Biochemist: The target is the Mss4-like protein from Trichosporonaceae.

Target sequence: MEGLPAGYSQSDIMAALAAASQRPKPPTSSFADHSKHDLTVSGSFDGVPINARRLVCPRDGCGCVIVGPKVASWEECEGAILPHDATPFPPPGNTAYWRVDGGPYAFDNIGFSRNVDATLPAGAPGAGGKVKWLICAECDIGPIGWTTEGGQSSWVAADRVRYGEAPTPTSK

Starting minibinder, our initial template: QEEFTEDERQFLESMRRQLREFREELRRQGGSPTAQAILAAMFLERLARRIYRGNEDVIPPTEEAVERIAEALRAELQ

Co-folded model of the target and the binder:
Amino acid sequence: MEGLPAGYSQSDIMAALAAASQRPKPPTSSFADHSKHDLTVSGSFDGVPINARRLVCPRDGCGCVIVGPKVASWEECEGAILPHDATPFPPPGNTAYWRVDGGPYAFDNIGFSRNVDATLPAGAPGAGGKVKWLICAECDIGPIGWTTEGGQSSWVAADRVRYGEAPTPTSK
Amino acid sequence: QEEFTEDERQFLESMRRQLREFREELRRQGGSPTAQAILAAMFLERLARRIYRGNEDVIPPTEEAVERIAEALRAELQ
């Protein structure tokens, strides 16, 4: 695979990979396992609820981090915004979204749909301009959300990601 | 002379943070130093290649850009 490091013996590479594969992957949980309270903490700047846990790619076996902790703001809005037909996602069961500000670099990992500027329903956050669908950059699963033209704000569907472990309690 | 655009600098800084965090986690997990180095180098290569995943509006997805990012990240492993 093109990610293999130079300067190491094949036996050392194989041993490192074998050891890594024997370790349990960090557990992840579904949106349905949690209340809003479980998923949020108060933002230090303005008290707006922000994500307590990492948002993780929903694809089995991928597990890459989409958004790190304390980055995205909790929002709710009405209406079915994301498509579900011909997607791996069930019809929307709730209206919770994680708003990510600060452009694409606020994400740990994010990709954009290449084929379509989408049009959002009236009243959706970012409606009135072109948007792109968000996907996992590692495995292309999506749409998990959308971003506005210019990329300053994005919204990730809370029921289209998995959640990492609760943060370790610290004073920090 | 190698200069990064502002967008490339933001991308690189995000990748540097992620690499440092991953290395700290590998250290906490207690694997051998050789295994830690190999896994960190593999993670670095994946990080550098993320610019191909639909970021073309921000950073052109060229092999030259990937290699410039990867080389800058390799300094973090030093």

Structural biologist: The structures are computed, and each effect is judged from the modelled interface, with nothing measured in a lab.

Biochemist: What happens with L39M and R50E?

Structural biologist: The pair is predicted to be deleterious, with no reliable binding pose. In the template, binder Leu39 rests on target Ala20, while Arg50 bonds to the target's Asp108 backbone and pairs with Glu138. A glutamate there may repel Glu138, though the methionine could also contribute.

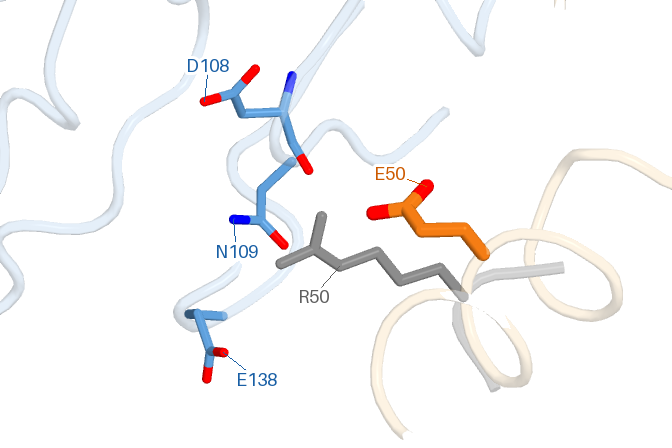
R50E near target Asp108, Asn109 and Glu138, with the old side chain gray, the new one orange and target residues blue. In every panel, a dashed line is a polar contact in that particular model; the text goes by what most predictions agree on, which may be fewer bonds.

Biochemist: And Q18D, R46N, Y52F and D57Y?

Structural biologist: A predicted loss, without a trustworthy pose. The edits remove the binder's Arg46 and Asp57, which form salt bridges with target Glu138 and Lys132. Replacing Gln18 also puts an acid where the template touches target Asp108. Any of these could hurt.

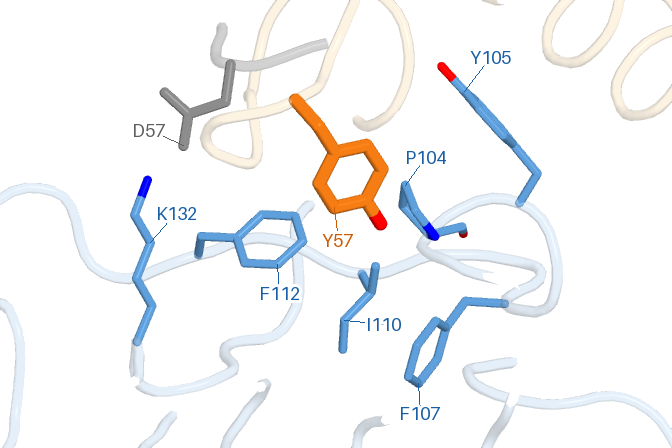
D57Y laid onto the template's pose, near target Tyr105, Phe112 and Lys132.

Biochemist: What about A37Q, E45L, Y52F and R53H?

Structural biologist: These are predicted to be deleterious, and the placement is again uncertain. Binder Arg53 bonds to the target's Ala137 backbone and pairs with Asp140, which a shorter, mostly uncharged histidine may not manage. Binder Glu45's contact with target Gly3 could suffer too.

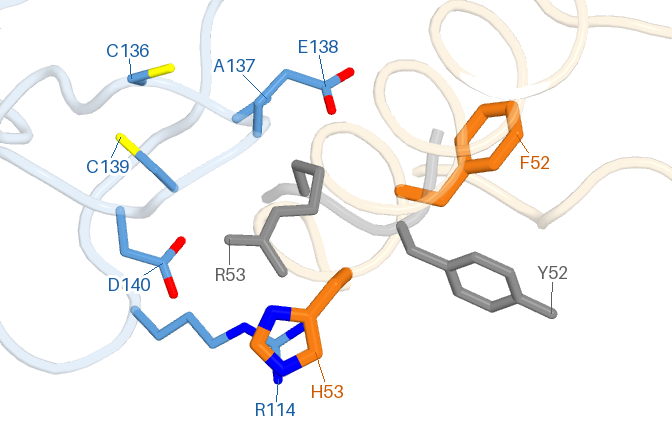
R53H and Y52F laid onto the template's pose, near target Ala137, Glu138 and Asp140.

Biochemist: How do E21R, E25D, Q29D and G31I fare?

Structural biologist: They bring a large predicted gain, and this candidate becomes the template. On the binder's first helix, previously idle positions engage: Arg21 pairs with target Asp108, despite lying near the like-charged Arg54, and Asp25 pairs with that arginine. Asp29 turns a hydrogen bond to target Arg23 into a salt bridge. In the following loop, Ile31 covers target Ala19 and Arg23, where glycine offered no side chain. Matched charges and added packing plausibly share the credit.

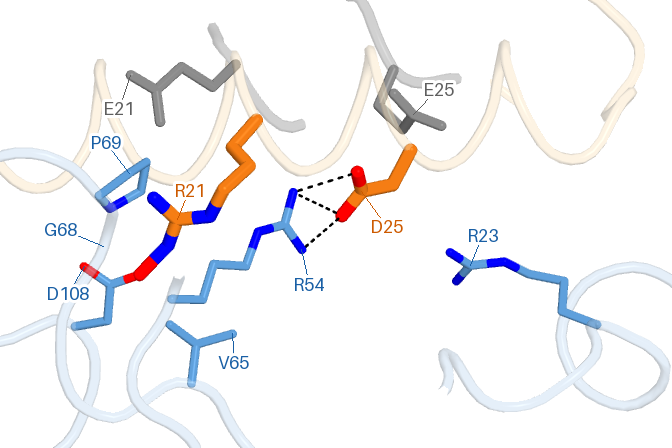
E21R and E25D near target Arg23, Arg54 and Asp108.

Biochemist: What do E45H, E56D, E67D and R74M do?

Structural biologist: They are predicted to be neutral, so the template stays. Binder His45 sits against target Gly3 as glutamate did, Asp56 only grazes target Lys132, and positions 67 and 74, on the third helix, remain outside the interface.

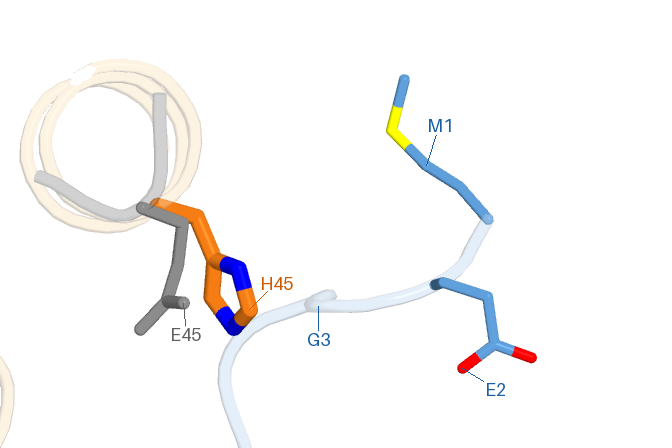
E45H beside target Met1, Glu2 and Gly3.

Biochemist: And R17M with Q18R?

Structural biologist: That is a predicted loss. Binder Arg17 donates a hydrogen bond to the target's Tyr105 backbone, which methionine's side chain cannot do. Arg18 gains a bond to the target's Asp108 backbone, but the binder's Arg50 loses its own. This exposed backbone seems to suit polar donors.

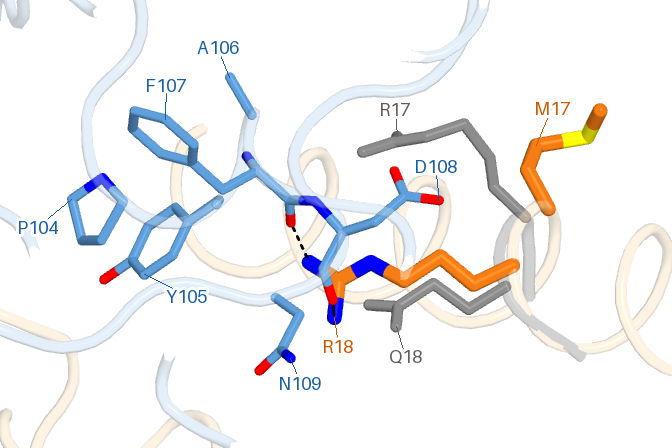
Q18R and R17M along target residues Pro104 to Asn109.

Biochemist: How about Q18S, L39K and D57E?

Structural biologist: The predicted loss is large, and no dependable pose emerges. Binder Leu39, on the second helix, lies against target Ala16 and Ala20, a nonpolar surface with nothing to offset lysine's charge. Ser18 may also be too short to reach target Asp108.

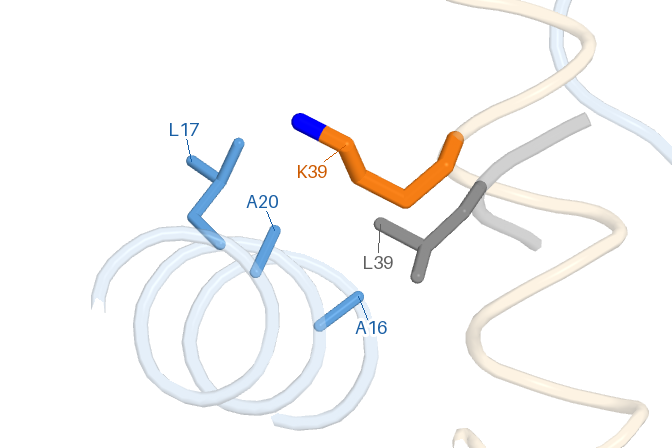
L39K facing target Ala16, Leu17 and Ala20.

Biochemist: What comes of D7E, D25E, R50H and I51A?

Structural biologist: The set is predicted to be neutral and is not kept. Binder Glu25 preserves the salt bridge to target Arg54, so either acid seems to serve. His50 lets go of target Asp108 and Asn109, and Ala51 of Tyr105, suggesting that this template can spare those contacts.

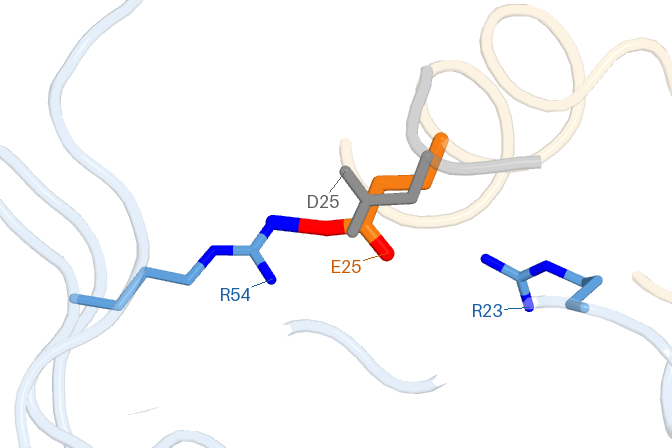
D25E near target Arg23 and Arg54.

Biochemist: And R21E, M42L, G54H and N55T?

Structural biologist: Neither a gain nor a loss is predicted. Binder Glu21 leaves the interface, but Arg17 takes over the pairing with target Asp108. Leu42 keeps nonpolar contact with target Leu4. His54 bonds to the target's Ile110 backbone, while Thr55 gives up packing against Phe112, so the changes may cancel.

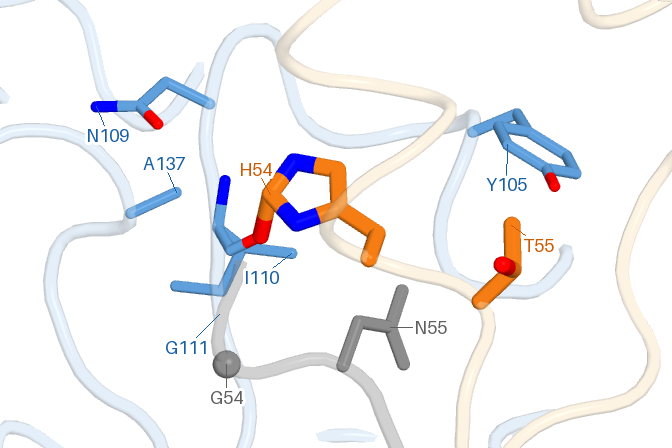
G54H and N55T near target Tyr105 and Ile110, with the old binder laid onto the new pose.

Biochemist: What about R50K and G54K?

Structural biologist: Together they are predicted to be neutral. Binder Lys50 pairs with target Glu138, while Lys54 takes over arginine's contacts with target Asp108 and Asn109. Binder Arg53 and Asn55 lose contacts nearby, so this looks like an even exchange.

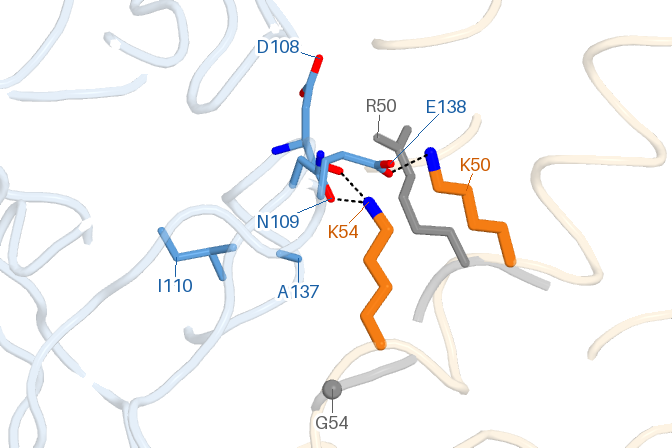
G54K and R50K near target Asp108, Asn109 and Glu138.

Biochemist: How does R21E do with D29E?

Structural biologist: The prediction is again neutral, leaving the template unchanged. Binder Glu29 still pairs with target Arg23, and Arg17 again replaces Arg21 at target Asp108. Even binder Asp25's bridge to target Arg54 lapses without evident cost. Arg21 therefore seems unlikely to explain the earlier gain alone.

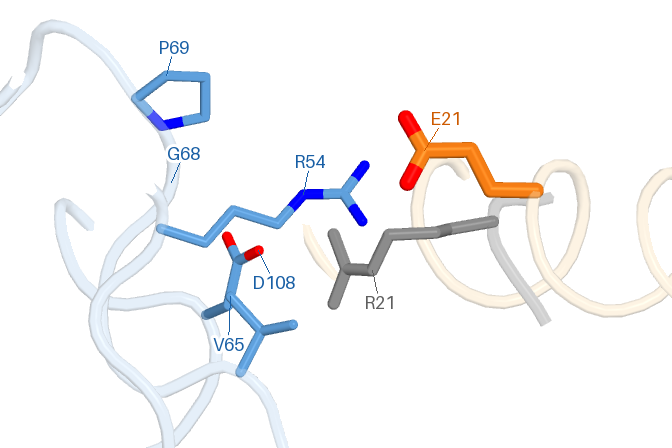
R21E near target Arg54, Pro69 and Asp108.

Biochemist: And F11I, F22Q, I31V and R50N?

Structural biologist: This candidate shows a predicted loss. Binder Ile11 still meets target Tyr105, but the smaller Val31 no longer reaches target Ala19, and Gln22 and Asn50 make no lasting contact. Since histidine at 50 also disengaged without a net loss, I suspect the reduced nonpolar packing contributes.

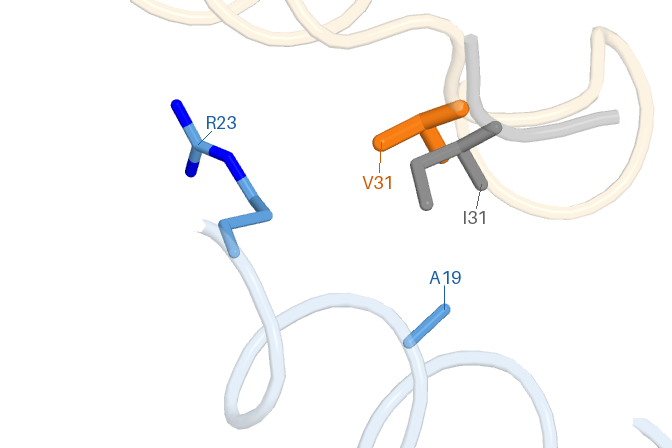
I31V beside target Ala19 and Arg23.

Biochemist: What do F22Y, G54K and A70I give?

Structural biologist: They are predicted to be beneficial, and all enter the template. Binder Lys54, at the end of the second helix, lies against target Ala137 and pairs with Asp140, while binder Asn55 and Val58 engage target Phe112. Tyr22 only brushes target Arg23, and Ile70 makes no steady contact. Lysine is the obvious suspect, but it gave no gain alongside R50K, so context may matter.

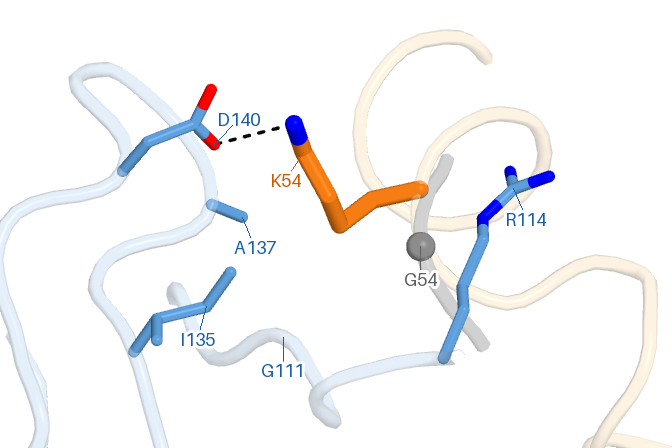
G54K near target Arg114, Ala137 and Asp140.

Biochemist: How about S14P, L39E and Q78M?

Structural biologist: A large loss is predicted, and the binder shifts position. Its Glu39 abandons target Ala16, Leu17 and Ala20 to pair with Arg23, which loses its contacts with binder Leu26 and Asp29. The new salt bridge seems a poor trade for that packing. Proline at 14 may also distort the first helix.

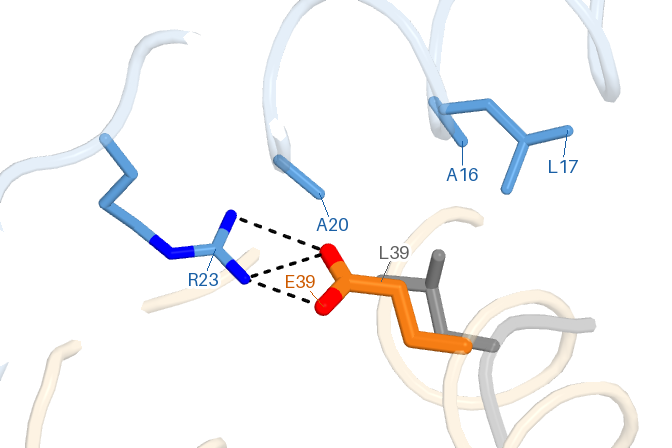
L39E near target Ala16, Leu17, Ala20 and Arg23.

Biochemist: And F11Q, R21F, L26M and E56Y?

Structural biologist: These are predicted to be strongly deleterious. Binder Phe21 touches target Arg54 and Pro69 but cannot pair with Asp108, though glutamate's tolerance argues against that lost bridge as the cause. Met26 hardly reaches target Arg23, and Gln11 offers target Tyr105 a polar partner in place of a ring. Those changes may outweigh binder Tyr56's new contact with target Phe112.

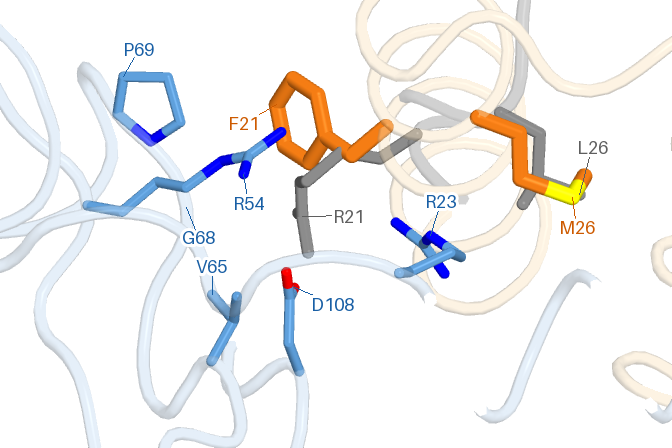
R21F and L26M near target Arg23, Arg54, Pro69 and Asp108.

Biochemist: What happens with L47N and R50K?

Structural biologist: They yield a predicted gain and are carried into the template. Binder Lys50 keeps arginine's hydrogen bond to target Asn109 and salt bridge to Glu138, and Asn47, like leucine, only skims Asn109. Apart from binder Thr34 settling against target Asp12, little changes, so the contacts don't explain the gain.

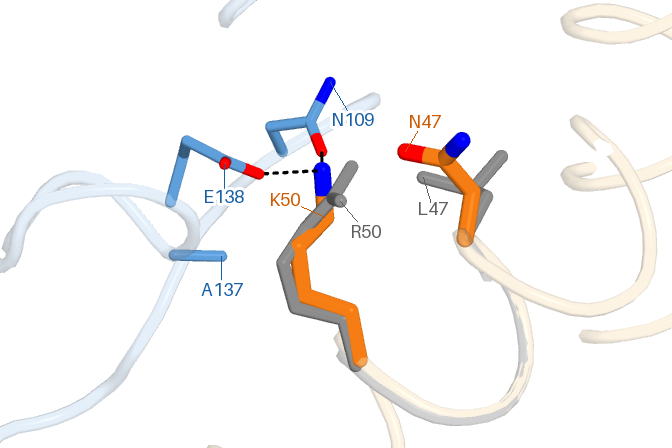
R50K and L47N near target Asn109, Ala137 and Glu138.

Biochemist: And L26E, T34V and K50N?

Structural biologist: The result is a large predicted loss. Binder Glu26 largely loses leucine's packing against target Arg23, despite its complementary charge, and Ile31 slips off target Ala19. Asn50 exchanges target Asn109 and Glu138 for a bond to the Ala137 backbone. Val34 keeps threonine's contacts, so the other edits seem likelier causes.

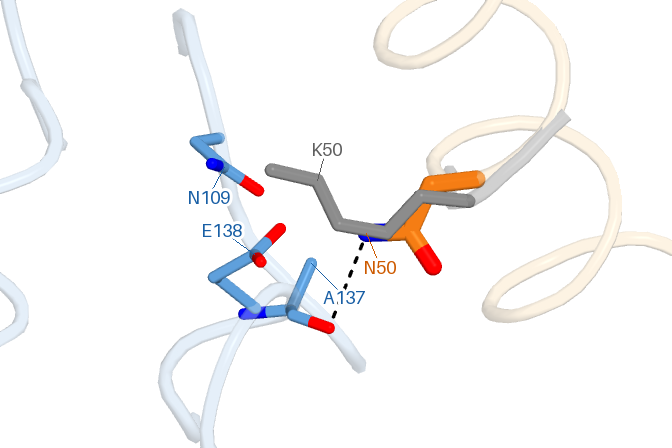
K50N near target Asn109, Ala137 and Glu138.

Biochemist: Which design comes out best overall?

Structural biologist: The template carrying E21R, F22Y, E25D, Q29D, G31I, L47N, R50K, G54K and A70I. It shows a large predicted gain over the start, with a confidently modelled interface.

Final sequence: QEEFTEDERQFLESMRRQLRRYREDLRRDGISPTAQAILAAMFLERNARKIYRKNEDVIPPTEEAVERIIEALRAELQ

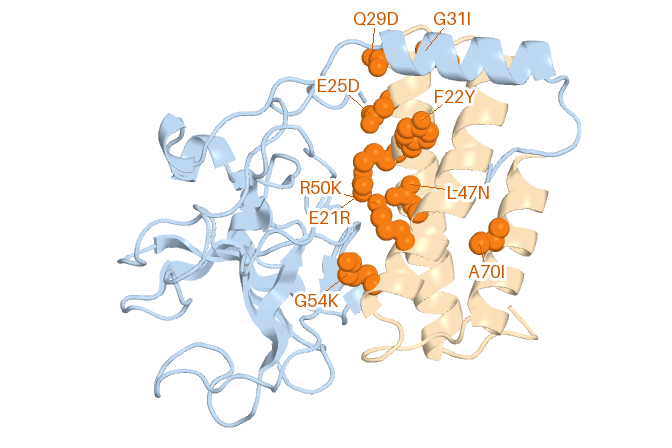
The final complex, with the target pale blue, the binder pale orange and side chains that differ from the start as orange spheres.

Biochemist: So what does this target want from a binder?

Structural biologist: The predictions favor nonpolar packing along the target helix that carries Ala16, Leu17, Ala19 and Ala20, supplied by binder Ile31, Ala35, Ile38, Leu39 and Met42. Binder Leu26 covers target Arg23, and Phe11 and Ile59 meet target Tyr105. Hydrogen-bond donors at binder positions 14, 17 and 18 suit the target backbone from Tyr105 to Asp108.

They also favor matched charges: acids at binder 25 and 29 for target Arg54 and Arg23, arginine at 17 or 21 for Asp108, and basic residues at 46, 50 and 54 for Glu138 and Asp140.

They disfavor charge at binder 39, glutamate or asparagine at 50, proline at 14, and replacing Phe11, Gln18 or Leu26. Every candidate combines edits, so these preferences for individual positions remain inferences.